Editing a minibinder against a DUF3455 domain protein

The surface this binder covered was mostly beta strand, bordered by loops, with small residues and accessible backbone lying between a few charged side chains. It belonged to a DUF3455 domain-containing protein from unclassified Gammaproteobacteria, and the sequence used may be just one domain of that protein. Every structure and every change in binding described here was predicted, and none was measured.

Target sequence: MPAPEPPDKAKDLAFAHAQVLDAPEVPDAIKVQPGEKVLLRARASGVQIYVCGTGTDGKPEWTLKAPDAELLDEQGAVIGHHSAGPSWTHRDGSAVNGKATAHVDAPDRDSIPWLLIAATSHSGKGVLASVTSVQRINTHGGQPPAPSGCTSSGTGRKVREARVPYRADYYFYAAGAR

Starting binder, 63 residues: QSPEEELKFFIYLQALAKEVDMLDFDSVDDYKAFMRKEIEKRKGRKVSDEEFNEIMFELFHGQ

In the starting model, the binder's first helix laid L7, F10 and I11 against target T120, while its Q14 and K18 reached the area around target G85. In the loop that followed, binder D21 paired with target K65, and binder M22 and L23 added nonpolar contacts. The second and third helices also touched the target, and the binder's terminal Q63 sat against target P67, G85 and P86. Each round edited the best design so far, called the parent sequence here.

Round 1 combined D to W at position 26 with E to M at position 58, and the design ranked far worse. In the loop, binder D26 had only grazed target R157, K158 and V159, whereas the tryptophan lay against G156 and R157. On the third helix, methionine still touched target K99 but could not keep the glutamate's salt bridge. Replacing two acids with hydrophobic groups beside basic target residues may have been costly, though the two edits could not be judged separately.

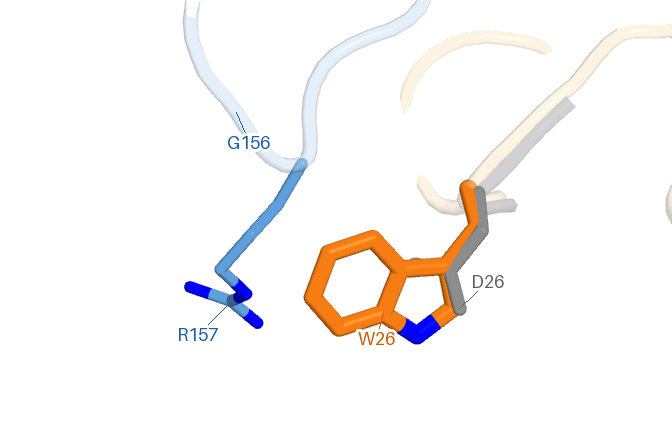
D to W at binder position 26 beside target G156 and R157, with the old side chain gray, the new one orange and target residues blue. Dashes in these pictures mark polar contacts in a single prediction; the text goes by what most predictions agree on, which may be fewer bonds.

Round 2 changed Q to V at position 63, and the predicted effect was strongly negative. The terminal glutamine had hydrogen bonded to the backbone of target K65 and G85, while its own backbone bonded to target Q48 and R136. Valine rested against target L64, A66 and P67 but kept only the bond to Q48. A short, branched hydrocarbon has neither the reach nor the polar groups of an amide, which probably explained the loss.

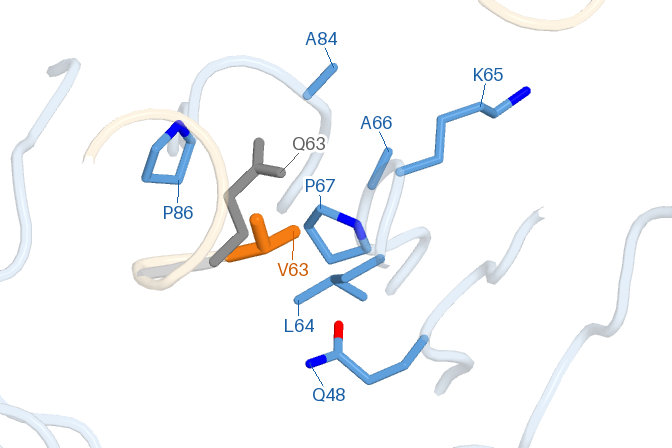
Q to V at binder position 63, with target Q48, L64 through P67, A84 and P86.

Round 3 paired L to G at position 7 with F to Y at position 60. The result was expected to be a much weaker binder. Binder L7 had leaned on target T120 and binder F60 on target K65, but the edited design could not be placed reliably, so there were no new contacts to read. Glycine removes a side chain and tends to loosen a helix, which was one possible cause.

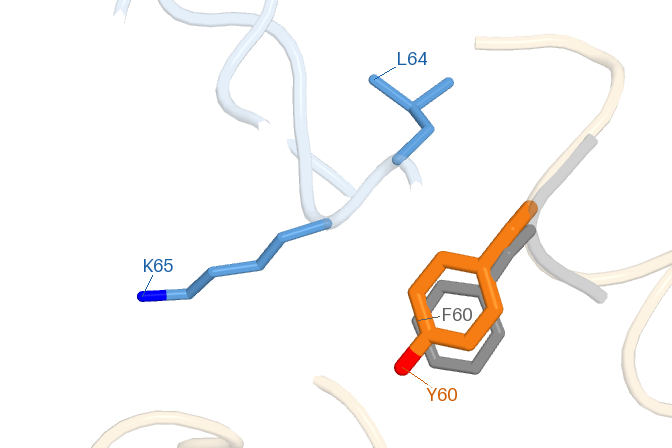
F to Y at binder position 60, near target L64 and K65.

In round 4, N to D at position 53 left the ranking about the same, and the parent sequence stayed. Both residues only brushed target T56 from the third helix. They are nearly identical in shape, and the added charge apparently mattered little at this fringe of the interface.

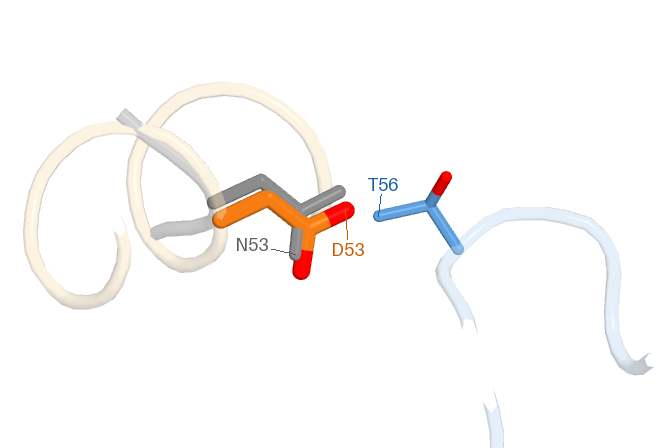
N to D at binder position 53, beside target T56.

Round 5 tried F to Y at position 60 alone, and it ranked worse. Either ring lay against target K65, although elsewhere binder K18 lost its contact with target A84. The extra hydroxyl gained no hydrogen bond to the target and may have nudged the fit. The drop was smaller than in round 3, suggesting that the glycine had added to the damage there.

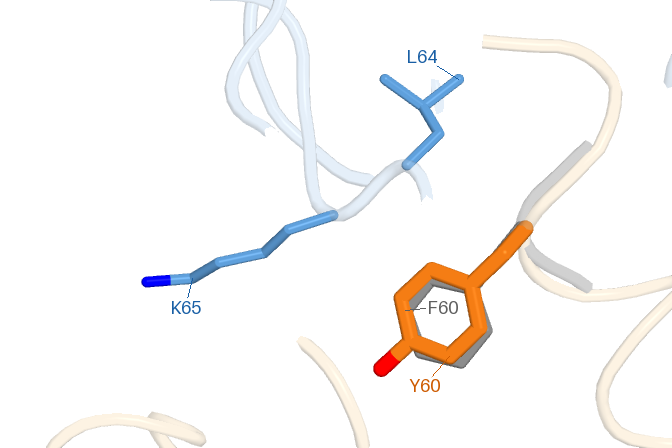
F to Y at binder position 60, shown with target L64 and K65.

Round 6 made the edit L to M at position 23, with an essentially neutral predicted effect. From the binder loop, methionine covered target V159 and E161 just as leucine had. The spot seemed to accept either medium-sized hydrophobic side chain, and the parent sequence kept leucine.

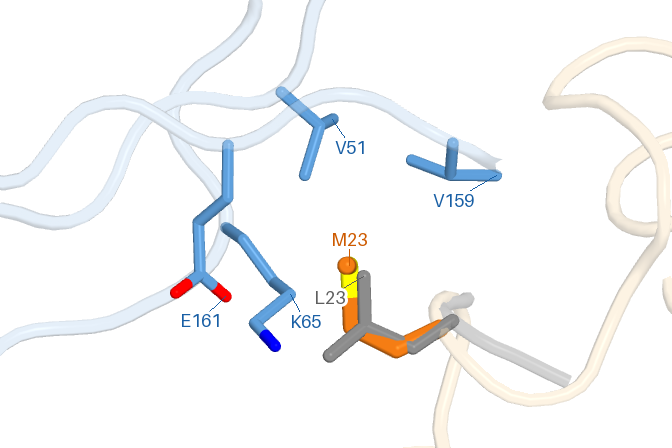
L to M at binder position 23, among target V51, K65, V159 and E161.

With K to W at position 18, the round 7 design ranked far worse. The first-helix lysine had stretched across target A84 and G85 and hydrogen bonded to N97. Tryptophan touched G85 and N97 and bonded to the backbone of A84 instead. It still made contacts, so the size of the drop was not obvious from them, but a rigid, bulky ring may have suited this site less than a flexible chain with a charged tip.

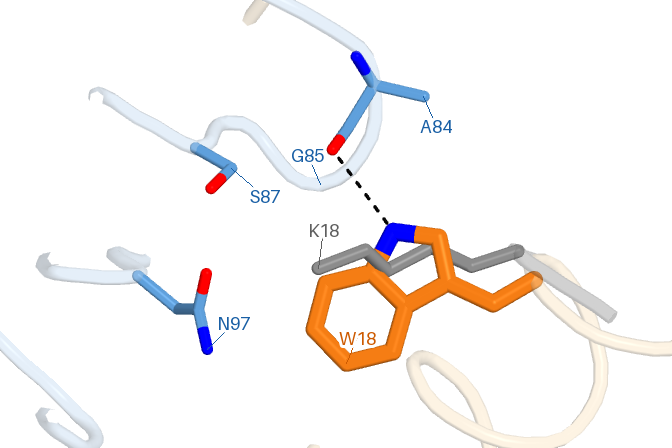
K to W at binder position 18, with target A84, G85, S87 and N97.

Round 8 brought F to W at position 10 together with V to K at position 28, and the predicted effect was negative. Tryptophan kept the phenylalanine's contacts with target K99 and T120 and added a hydrogen bond to the backbone of G98. On the second helix, lysine gave up the valine's contact with target V51 but formed a salt bridge with E61 and a hydrogen bond to T63. Meanwhile, binder I11 and Q14 both lost their interactions with target T120. The new polar contacts apparently did not repay what was disturbed.

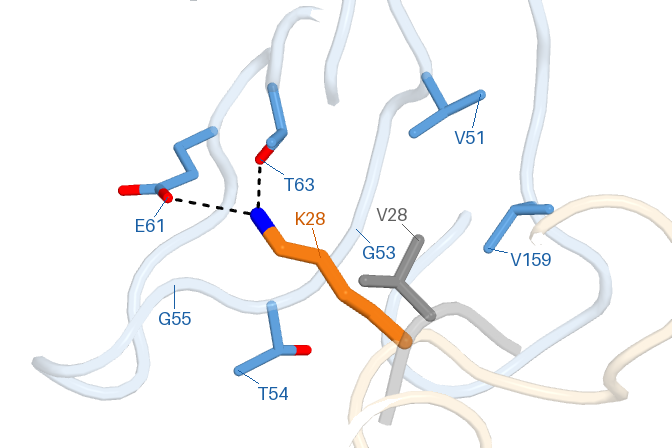
V to K at binder position 28, with nearby target residues including V51, G53, E61 and T63.

Round 9 brought E to D at position 58 together with H to L at position 61, and the design ranked better. Both sat on the third helix. The shorter aspartate lost the salt bridge to target K99 and had no lasting partner. Where histidine had only skimmed target L64, leucine settled against target A100 and H103. Elsewhere, binder M22 and V28 gained contact with target T63, and binder L23 with target V51, while binder Q63 lost its bond to the backbone of target K65. Added nonpolar packing was a plausible reason for the gain, but neither edit was tested alone. Both were carried into the new parent sequence.

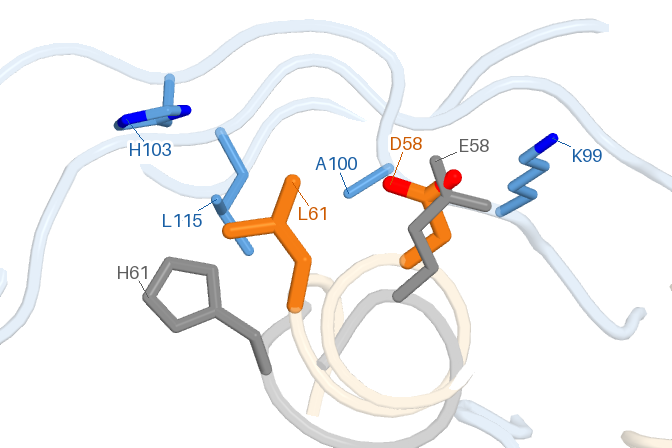
H to L at binder position 61 and E to D at position 58, with target K99, A100, H103 and L115.

Round 10 changed F to L at position 25, giving what was expected to be a far weaker binder. This loop phenylalanine had made only glancing contact with target V159, and leucine did the same with K158. That small difference explained little, but binder M22 and V28 also came away from target T63. The ring may have been holding the binder's loop in shape for its neighbours.

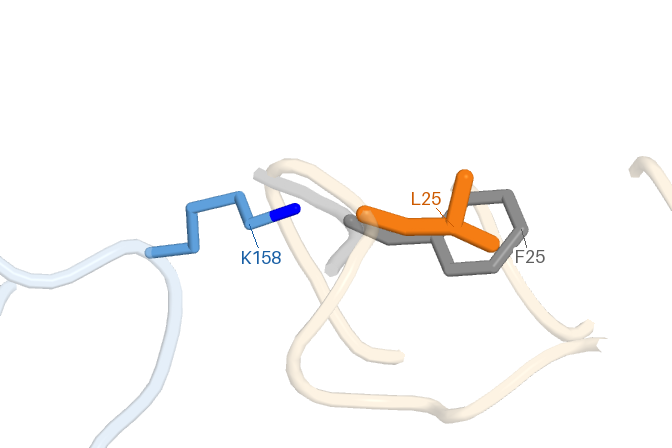
F to L at binder position 25, near target K158.

For round 11, the edit was A to V at position 17, and the predicted effect was positive. Alanine on the first helix had made no consistent contact, while valine just reached target A84 and G85. Binder Q63 regained its bond to the backbone of target K65, and binder K18 lost contact with target A84. The slightly larger side chain may have adjusted how the helix sat, since its own contact looked too light to account for the gain. This design became the parent sequence.

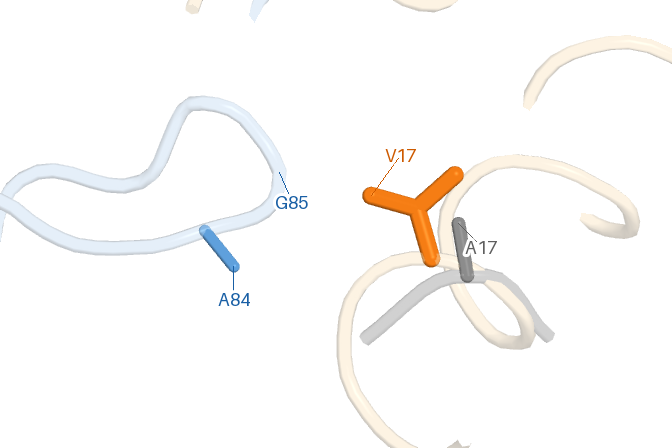
A to V at binder position 17, beside target A84 and G85.

Round 12 combined F to I at position 57 with L to I at position 61. It ranked about level with the parent sequence and was not kept. Neither residue at position 57 engaged the target steadily. Isoleucine at 61 held on to target H103 but not A100, and binder Q63 lost a contact with target L64. This part of the third helix seemed to tolerate some variation in hydrophobic shape.

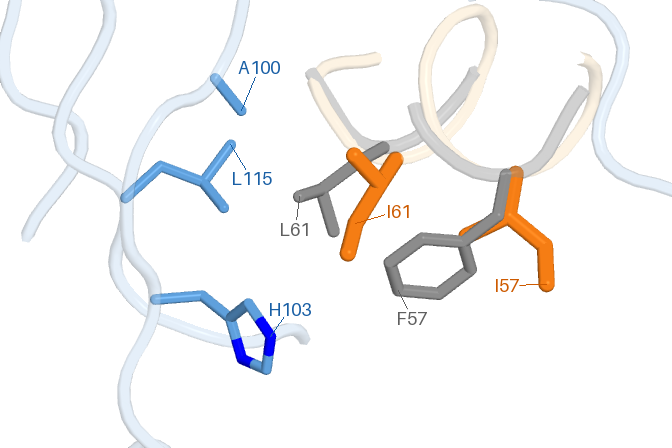
L to I at binder position 61 and F to I at position 57, with target A100, H103 and L115.

In round 13, F to D at position 10 and Q to Y at position 14 had a large negative predicted effect. Binder F10 had covered target K99 and T120. Binder Q14 had hydrogen bonded to target T120 and to the backbone of G85 and G98. No dependable arrangement of the complex emerged after the edits. Losing the nonpolar cover, the amide or both could have unseated the first helix.

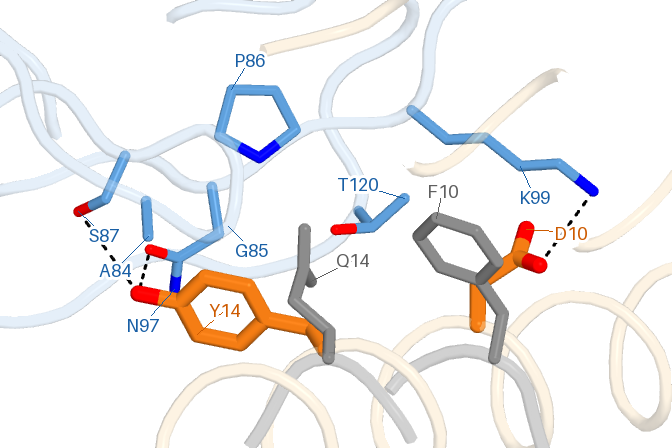
Q to Y at binder position 14 and F to D at position 10, with target A84 through S87, N97, K99 and T120.

Round 14 changed only Q to K at position 14, and it ranked far worse. The model again found no trustworthy placement for the binder. Glutamine can both donate and accept hydrogen bonds, whereas lysine only donates and carries a charge that is costly to bury. The amide's fit among target G85, G98 and T120 therefore looked like an anchor of the interface.

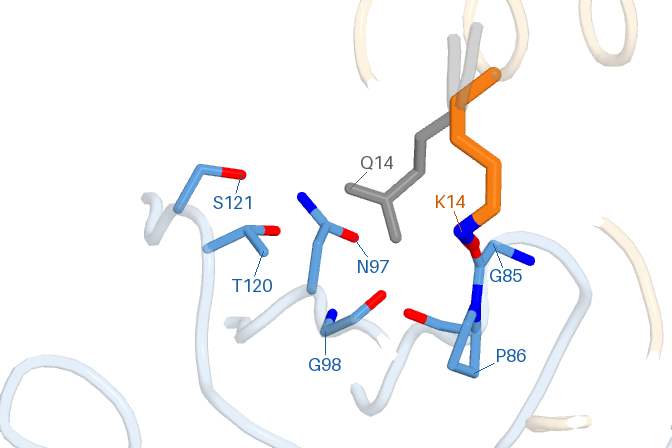
Q to K at binder position 14, among target G85, P86, N97, G98, T120 and S121.

Round 15 paired L to N at position 7 with D to E at position 21, and the design was expected to be a much weaker binder. Asparagine lost the leucine's contact with target T120, while glutamate preserved the loop's salt bridge to target K65. The visible loss was at position 7, in keeping with round 3, but a cost from the longer acid could not be excluded.

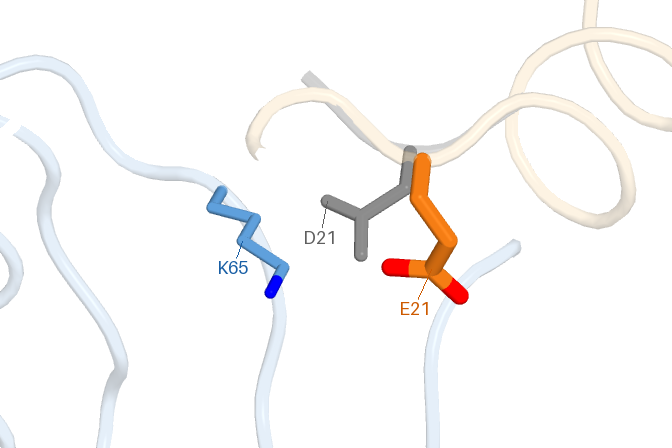
D to E at binder position 21, beside target K65.

Round 16 made the edits F to D at position 25 and D to E at position 58, and it ranked far worse. In the parent sequence, the backbone of F25 hydrogen bonded to target R160. Aspartate there had no stable contact, and the restored glutamate at 58 only grazed target K99. The binder shifted, bringing its V17, K18 and D21 against target A84. Binder D21 lost its salt bridge to target K65, and binder I11 and Q14 stopped packing against target T120 and N97, respectively. Taken with round 10, this suggested a structural role for the phenylalanine.

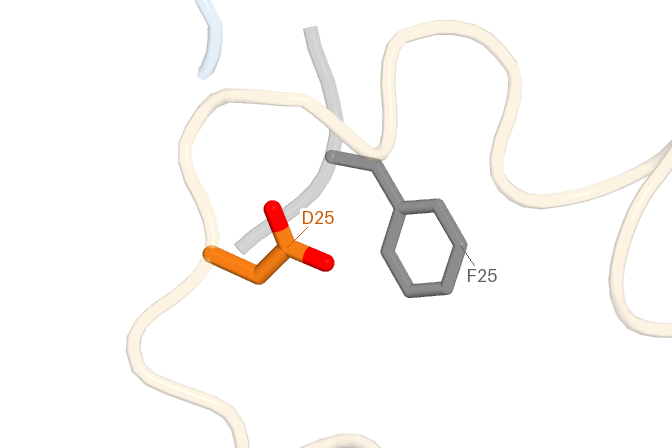
F to D at binder position 25, with the old binder laid onto the new pose and no target residue close enough to draw.

In round 17, the edits were D to I at position 26 and Q to R at position 63, and the predicted effect was strongly negative. Binder D26 had lightly touched target K158 and R160, while binder Q63 had made its hydrogen bonds to target Q48, K65, G85 and R136. The edited binder's position was too uncertain to show new contacts. Arginine may have been too long and too positive for the terminal site, though losing the acid at 26 could also have mattered.

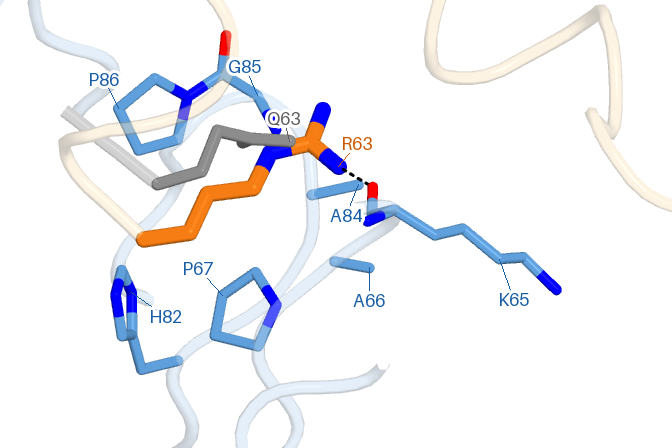
Q to R at binder position 63, with target K65 through P67, H82 and A84 through P86.

Round 18 joined F to E at position 10 with G to F at position 62, and the result ranked far worse. Glutamate formed a salt bridge with target K99 but no longer covered T120. Glycine had sat lightly against target P86, A100, L115 and I117, whereas phenylalanine pressed on A100, H103, P113 and L115. Binder D58 also gained a salt bridge to target K99. However, binder Q14, L61 and Q63 lost packing against target N97, A100 and G85, respectively. The new ring may have crowded its neighbours, and charge pairing may have been a poor substitute for F10.

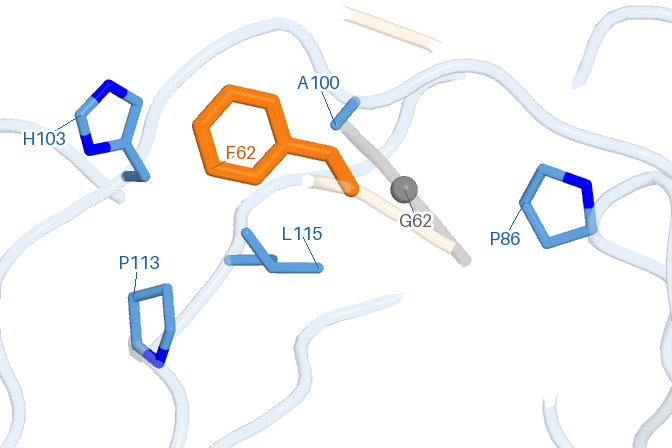
G to F at binder position 62, among target P86, A100, H103, P113 and L115.

The best design overall was the one from round 11, carrying A to V at position 17, E to D at position 58 and H to L at position 61. It ranked far better than the start, and its interface was predicted with confidence.

Final binder: QSPEEELKFFIYLQALVKEVDMLDFDSVDDYKAFMRKEIEKRKGRKVSDEEFNEIMFDLFLGQ

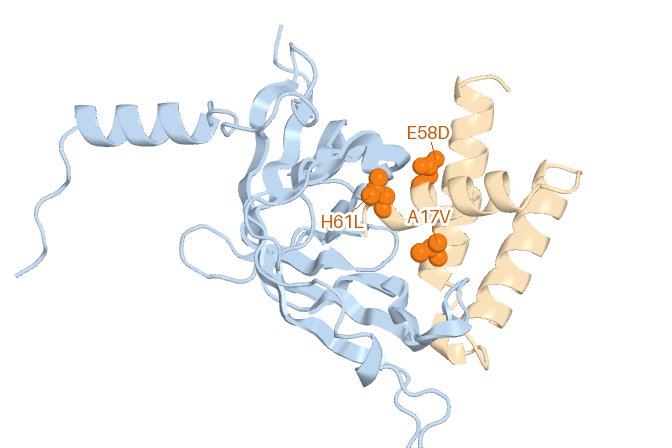
The whole final complex, with the target pale blue, the binder pale orange and the side chains that differ from the start as orange spheres.

For this target, the predictions favored glutamine at binder positions 14 and 63, where neutral amides could bond to the target's backbone around G85. They favored keeping hydrophobic residues at binder positions 7, 10 and 11 over target T120, although that evidence came from contacts and paired edits. The best model also had a flexible lysine at 18 reaching target N97, an acid at 21 facing target K65, and nonpolar side chains at 22, 23 and 28 around target V51. Phenylalanine was preferred at binder positions 25 and 60, valine over alanine at 17, and an aliphatic residue at 61 near target H103, in company with aspartate at 58.

The predictions argued against replacing either of those glutamines, putting a bulky ring at 18 or removing the ring at 25, even though it hardly touched the target. With less certainty, they also disfavored acids at 10, hydrophobic residues at 26 and bulk at 62. Designs that gained salt bridges while disturbing existing contacts ranked worse, so the favored approach was to add modest nonpolar contact while leaving the polar anchors in place.